Student: The binder covers a patch of helix, strand and loop near the C-terminus of an SCP2 domain-containing protein from Halobacteriales.

Target: MSDELITRVEDTLDKDEEQLKEDLPELLDDIEGQEEELISENPDLFAQVIGRMGDIDIAGFYEDEPEAGDQFQDLLWTGVNMLVEENPEIKDQIAANITANFEADDCPMEGHLDVDADEETITGGSGTVSDADLTLSGPADTLTGLITGGIDPVQGFMQQQYELDGSVQKGTQLASVMGEITDNVPN

Starting minibinder: SRRYEEQVIELAADYIEENEDTEDPEDRELIRRHNALYPRYERGEIGEGEFRRLVALAREAIERLYQ

Predicted complex (target, then binder):
Amino acid sequence: MSDELITRVEDTLDKDEEQLKEDLPELLDDIEGQEEELISENPDLFAQVIGRMGDIDIAGFYEDEPEAGDQFQDLLWTGVNMLVEENPEIKDQIAANITANFEADDCPMEGHLDVDADEETITGGSGTVSDADLTLSGPADTLTGLITGGIDPVQGFMQQQYELDGSVQKGTQLASVMGEITDNVPN
Amino acid sequence: SRRYEEQVIELAADYIEENEDTEDPEDRELIRRHNALYPRYERGEIGEGEFRRLVALAREAIERLYQ
Repeated sequence: MSDELITRVEDTLDKDEEQLKEDLPELLDDIEGQEEELISENPDLFAQVIGRMGDIDIAGFYEDEPEAGDQFQDLLWTGVNMLVEENPEIKDQIAANITANFEADDCPMEGHLDVDADEETITGGSGTVSDADLTLSGPADTLTGLITGGIDPVQGFMQQQYELDGSVQKGTQLASVMGEITDNVPN
Repeated sequence: SRRYEEQVIELAADYIEENEDTEDPEDRELIRRHNALYPRYERGEIGEGEFRRLVALAREAIERLYQ
């Protein structure tokens, strides 16, 4: 990754919430196609990008810039996929095929994930898929927190921070796998 | 809602199954009380009072057994 892009990311991350929200779409566009390099070569900077997204009004961001919102989801899922690939302990916990959708109730944010037991992978992306085992719905910042590990999925469910439609058993299996991911994040 | 409460019951059942071998006396008593009601829930033969008790047991089970 170029030193210029790294500096650009660092400068953007230092801005206040309002300016950050305005500058993020161009930054995410510049990162597009370089996500794996950012994550592998600059993991602390990647973690800061993810953390600064928690500082903004995510629902408003998705309303104003849905394409940038989708790019952010792609970055998130690239990070999850790479973390799983690098951690045999997480791969060993993948024992079931699970497809889940998530749909925000306060903005247009939609996404999906796929846990593949044969490949031992977790992938995801923007938009919903047909024939999912379950759908999670709630505020966009809640759904983002479920992906990033900022919200414990069981506690969040018990506090009714989000709703589940579909297979509770598959949801429990997903929570277990995602818990292993969050236990292996350096934060 | 009734749907959410049924989901709580189903979630708790998973954690109870994972912890059936517990030696903690409070957890064993909780599991015993849950298992006295859960088969009736599964068969659709549970009364409203029993359902309320099962929901309460399920919430307690998640709080104690989820780690």

Tutor: Residues numbered above 150 are the target's; the others we discuss are the binder's. All structures and binding outcomes here are computed, not measured. Each mutant is compared with the parent, the best design so far.

Student: V8 rests against the target's M158. Does V to A at position 8 make binding worse or better?

Tutor: Worse, by prediction. Alanine only grazes F157, and Y4 loses its hydrogen bond to F157's backbone. A methyl group seems too small here.

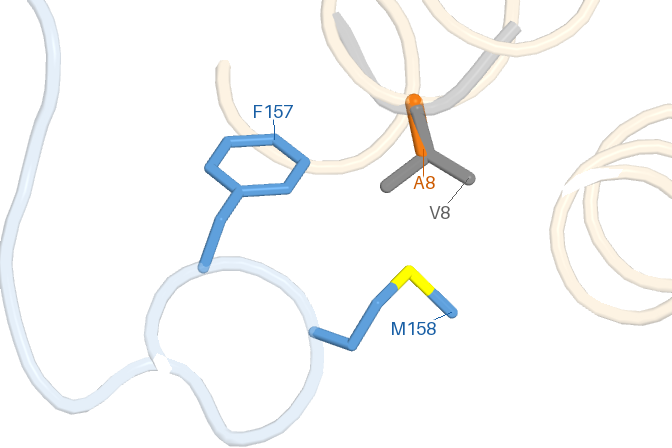
V to A at position 8 near F157 and M158, with the old side chain gray, the new orange and target residues blue. These views use one predicted model apiece and draw its polar contacts as dashes; the text counts only contacts that most of the models share.

Student: Should A to G at position 12, I to A at 16 and A to R at 36, all without steady target contacts, leave binding intact?

Tutor: They change it for the worse in the model. The replacements make no steady contacts either; glycine and lost bulk might destabilize helix 1.

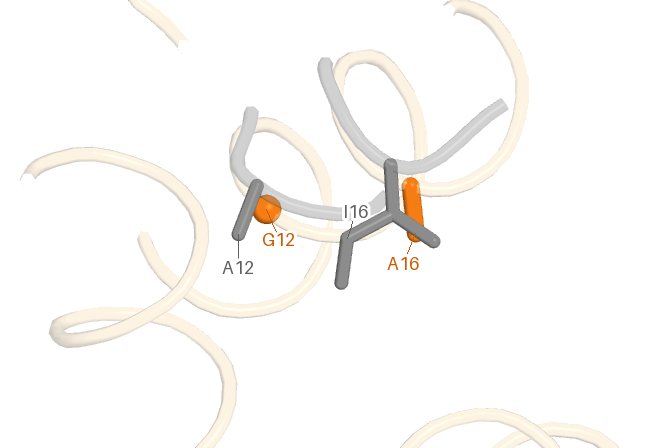
A to G at position 12 and I to A at 16.

Student: Y4 hydrogen-bonds to the F157 and M158 backbones and lies against F157 and Q160. I62 touches M158; Y66 touches V154 and hydrogen-bonds to D152. Would Y to A at position 4, I to Y at 62 and Y to W at 66 bind less well?

Tutor: Yes, far less well, it is predicted. The binder finds no reliable placement, so the edits cannot be judged separately.

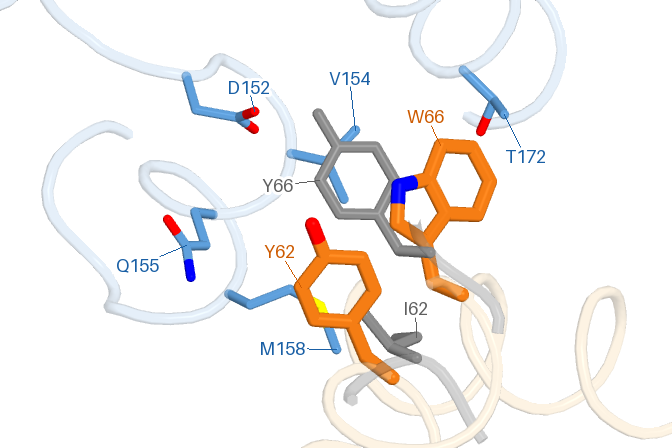
I to Y at position 62 and Y to W at 66, near D152, V154 and M158.

Student: R3 salt-bridges D165 and hydrogen-bonds to L164's backbone, L11 meets F157 and T172, and Y15 meets V154. Do R to L at position 3, L to Y at 11 and Y to K at 15 make a better binder?

Tutor: No, a far poorer one is expected. Y11 keeps leucine's partners, but positions 3 and 15 disengage, Q7 leaves F157 and V8 leaves M158. Together, the edits may unseat helix 1.

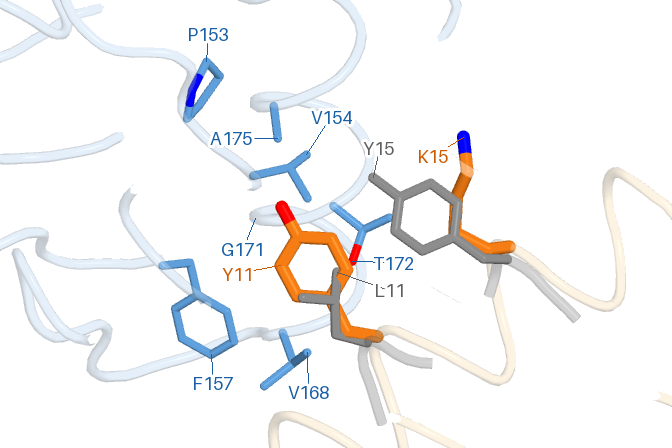
L to Y at position 11 and Y to K at 15, near V154, F157 and T172.

Student: Would Y to F at position 66, removing the hydroxyl beside D152, be a step backward?

Tutor: Yes, predicted binding worsens. The ring touches V154 and Q155 but loses D152, suggesting that hydrogen bond matters.

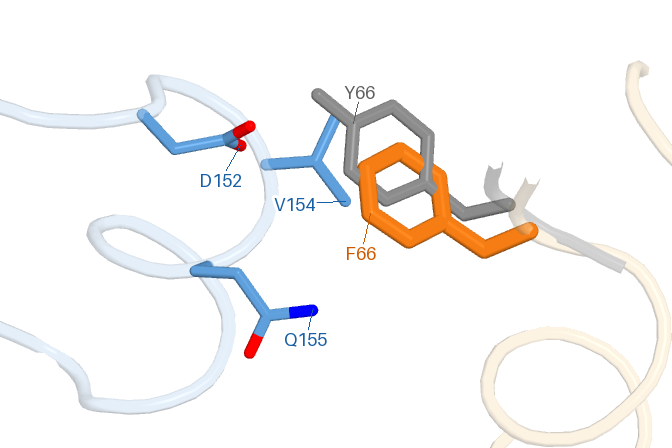
Y to F at position 66, near D152, V154 and Q155.

Student: R28, in helix 2, has no steady target partner. Would R to Q at position 28 hurt the grip?

Tutor: No, modelled binding holds steady. Glutamine also stays clear of the target, so that charge appears dispensable.

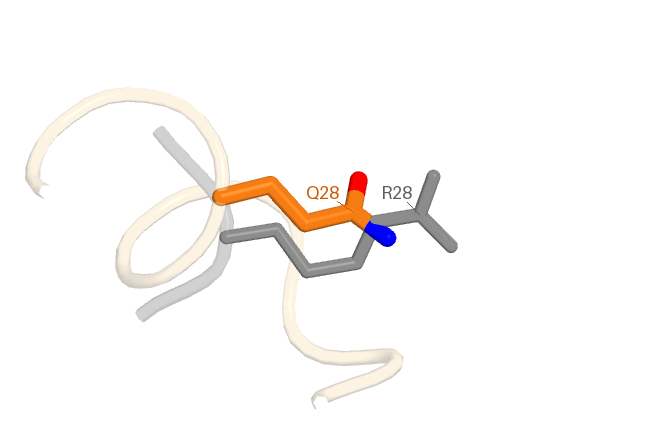
R to Q at position 28.

Student: Is binding worse or better with R to G at position 3, which bonds to L164 and D165?

Tutor: Most likely neither, the prediction says. Glycine gives up both contacts. Perhaps an exposed salt bridge at a helix tip gains little over contact with water.

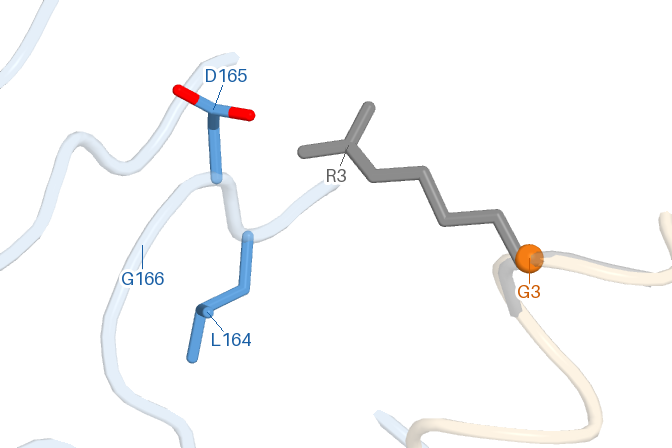
R to G at position 3, near L164 and D165.

Student: Does Y to N at position 4, against F157, M158 and Q160, leave binding intact?

Tutor: It changes predicted binding greatly, for the worse. Asparagine merely brushes F157 and Q160, probably too short to make the backbone bonds.

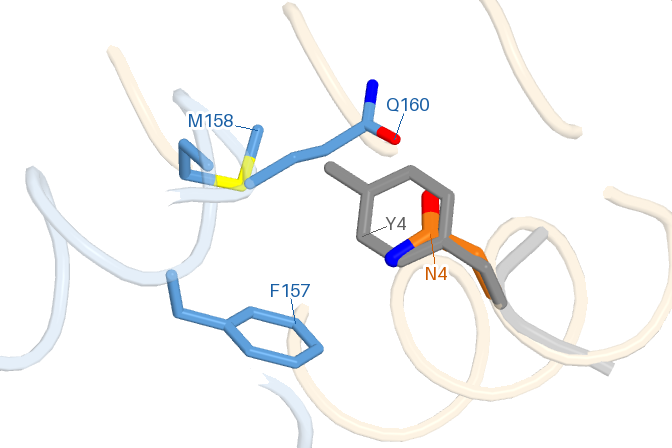
Y to N at position 4, near F157, M158 and Q160.

Student: R3 bonds to L164 and D165, V8 touches M158, and E10 touches V168. Would R to A at position 3, V to I at 8 and E to Y at 10 bind less well?

Tutor: Yes, as modelled. A3 disengages, yet I8 adds F157, Y10 keeps V168, and R59 gains a hydrogen bond to M158's backbone. Since glycine is tolerated at position 3, suspicion falls on the larger side chains.

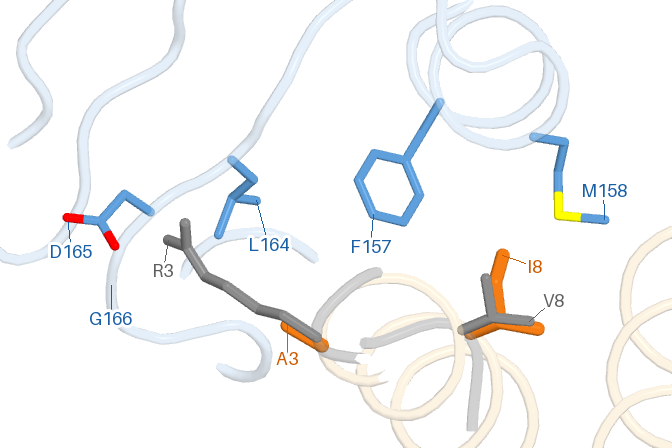
V to I at position 8 and R to A at 3, near F157, M158 and D165.

Student: Q7 lies against F157 and V168 and hydrogen-bonds to L164's backbone; Y4 and L11 also touch F157. Do Y to H at position 4, Q to Y at 7 and L to S at 11 give a better binder?

Tutor: No, the model makes it much poorer. Y7 spreads further, hydrogen-bonding to T172's backbone, and R59 bonds to M158's. But positions 4, 7 and 14 lose their original hydrogen bonds and S11 hardly reaches T172, which apparently outweighs the gains.

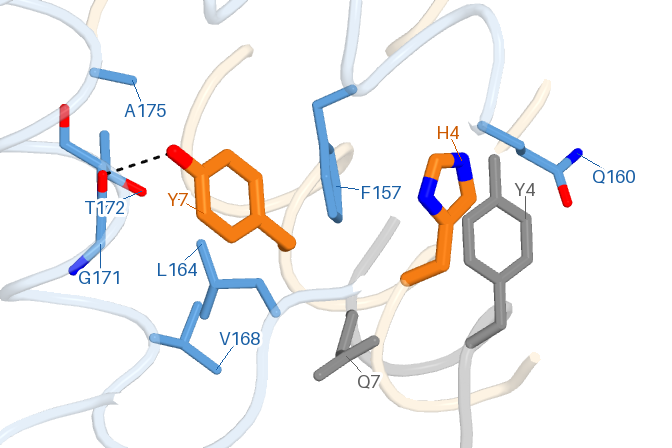
Q to Y at position 7 and Y to H at 4, near F157, L164 and T172.

Student: Is Q to V at position 7 alone, beside F157, L164 and V168, a step backward?

Tutor: Yes, computed binding declines. Valine touches all three, but its side chain cannot hydrogen-bond. Despite some new packing nearby, the Y4–F157 and D14–T172 hydrogen bonds vanish and L11 leaves F157, suggesting the helix shifts.

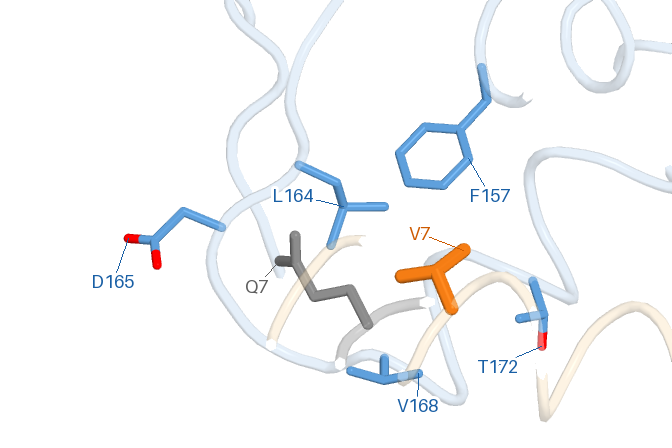
Q to V at position 7, near F157, L164 and V168.

Student: Y4 bonds to F157 and M158, D14 to T172, and Y66 to D152. Would Y to A at position 4, D to Y at 14 and Y to I at 66 hurt the grip?

Tutor: Yes, a severe weakening is predicted. A4 loses contact, while Y14 and I66 only lean on T172 and V154. Losing hydrogen bonds at all three sites is the likely cause.

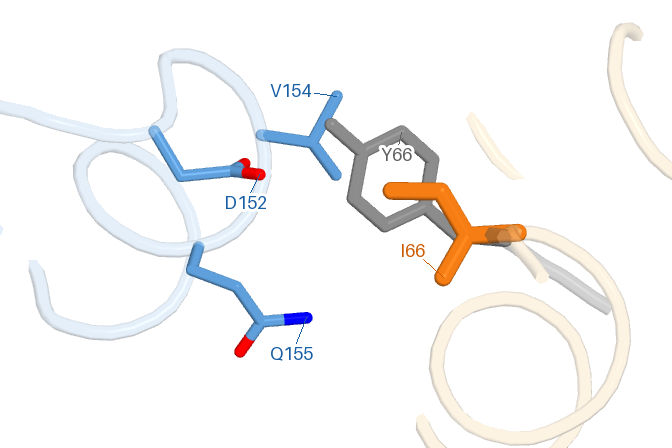
Y to I at position 66, near D152, V154 and Q155.

Student: What about E to R at position 20, I to A at 46 and R to E at 52, none steadily touching the target: worse or better?

Tutor: Better, by prediction, so this mutant becomes the parent. The new residues also stay off the target, and L11 and D14 stop packing against T172. The contacts don't explain the gain.

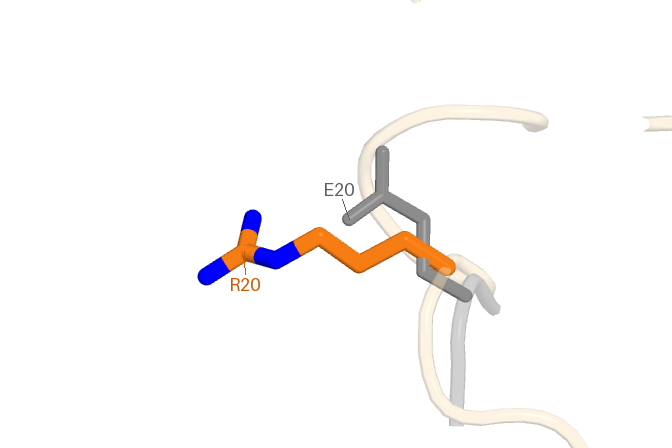
E to R at position 20.

Student: Should Y to R at position 4, replacing the ring against F157 and Q160, leave binding intact?

Tutor: Expect a change for the worse. Arginine keeps that packing, bonds to the F157 and Y162 backbones and salt-bridges E163, but loses the M158 bond. Tyrosine's rigid ring and hydroxyl probably fit better.

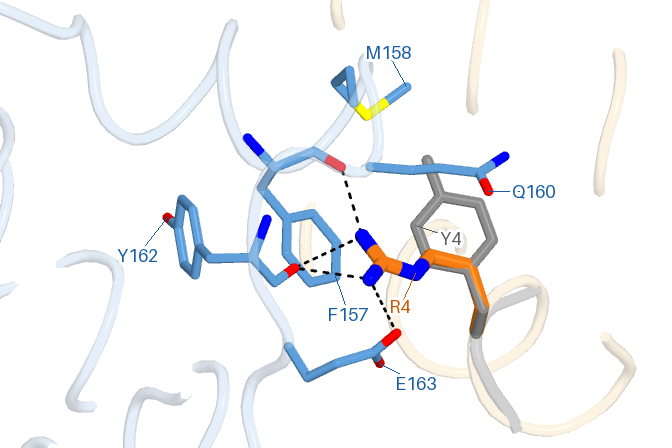
Y to R at position 4, near F157, M158, Y162 and E163.

Student: Would Q to N at position 7, shortening the amide that bonds to L164, bind less well?

Tutor: Yes, far less well in the model. Asparagine keeps glutamine's contacts, but Y4's bond to F157 disappears, as with valine. Shorter side chains may pull the helix out of position.

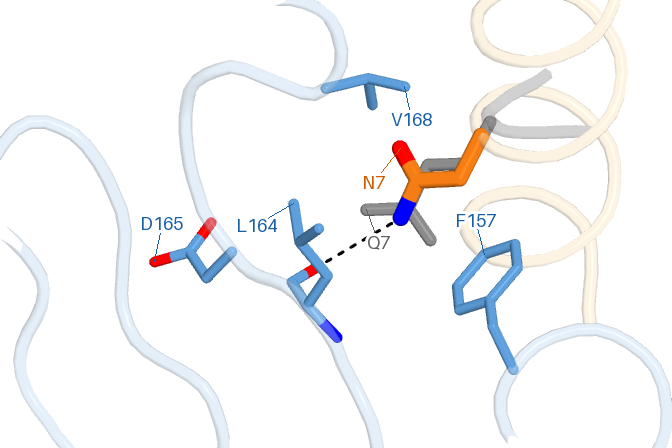
Q to N at position 7, near F157, L164 and V168.

Student: E18, in helix 1, has no steady target contact. Does E to L at position 18 make a better binder?

Tutor: Yes, a better predicted binder, and the new parent. L18 stays off the target, but L11 now touches V168, and D14 and Y15 pack against T172. Leucine favors helices and may help seat this one.

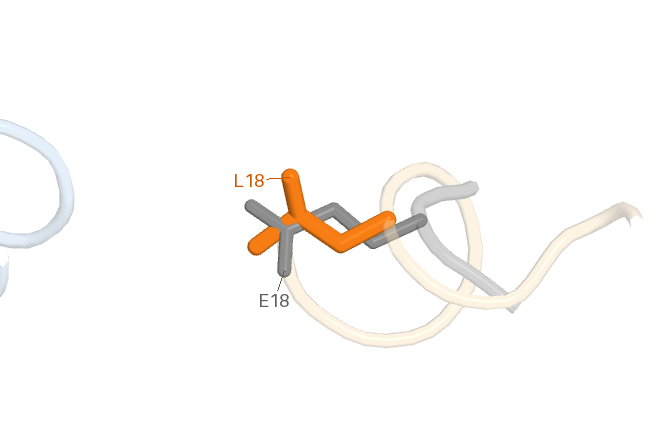
E to L at position 18.

Student: Y4, D14 and Y66 retain their hydrogen bonds, and D14 also touches Q169. Would Y to L at position 4, D to Y at 14 and Y to I at 66 be a step backward?

Tutor: Yes, a large one is predicted. All three still touch the target, L4 at F157 and Q160, but none hydrogen-bonds, and Y15 leaves T172. Nonpolar contact alone seems insufficient.

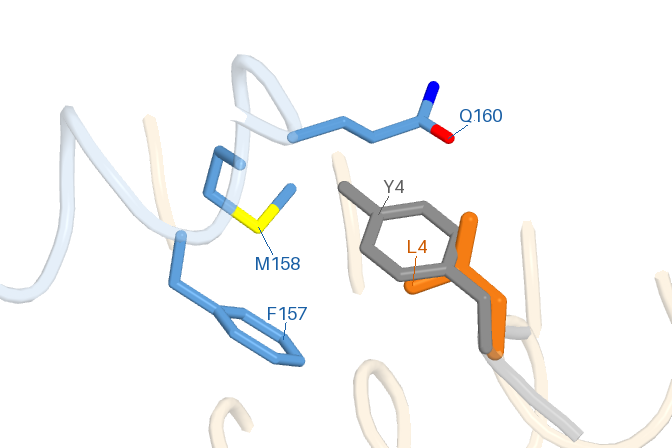
Y to L at position 4, near F157, M158 and Q160.

Student: Which design is best overall?

Tutor: The one carrying R20, A46, E52 and L18. It has a confidently modelled interface and is predicted to bind far better than the start: SRRYEEQVIELAADYIELNRDTEDPEDRELIRRHNALYPRYERGEAGEGEFERLVALAREAIERLYQ

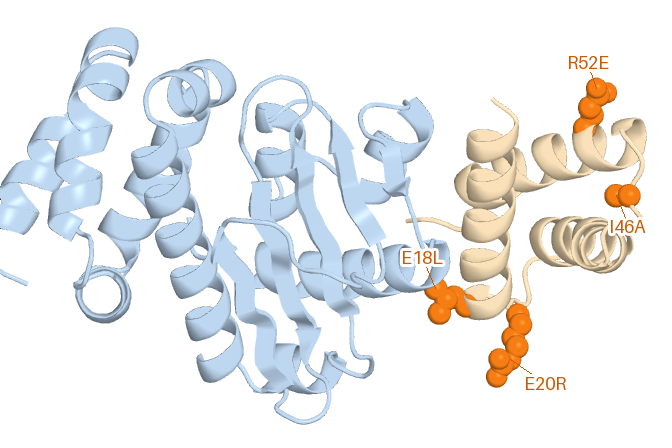
The final complex, target pale blue and binder pale orange, with changed side chains as orange spheres.

Student: What does this target want from a binder?

Tutor: The predictions favor nonpolar packing around the target's V154, F157, M158 and V168, pinned by hydrogen bonds. Keep tyrosine at binder position 4 for the F157 and M158 backbones, glutamine at 7 to reach L164, valine at 8 against M158, and tyrosine at 66 for D152. L11, D14, Y15, R59 and I62 also line the interface, though none is tested alone, while R3's salt bridge looks optional.

Avoid shrinking positions 4, 7 and 8, or trading hydrogen bonds for bulk. Attend to residues outside the interface too, since the predicted gains come from there.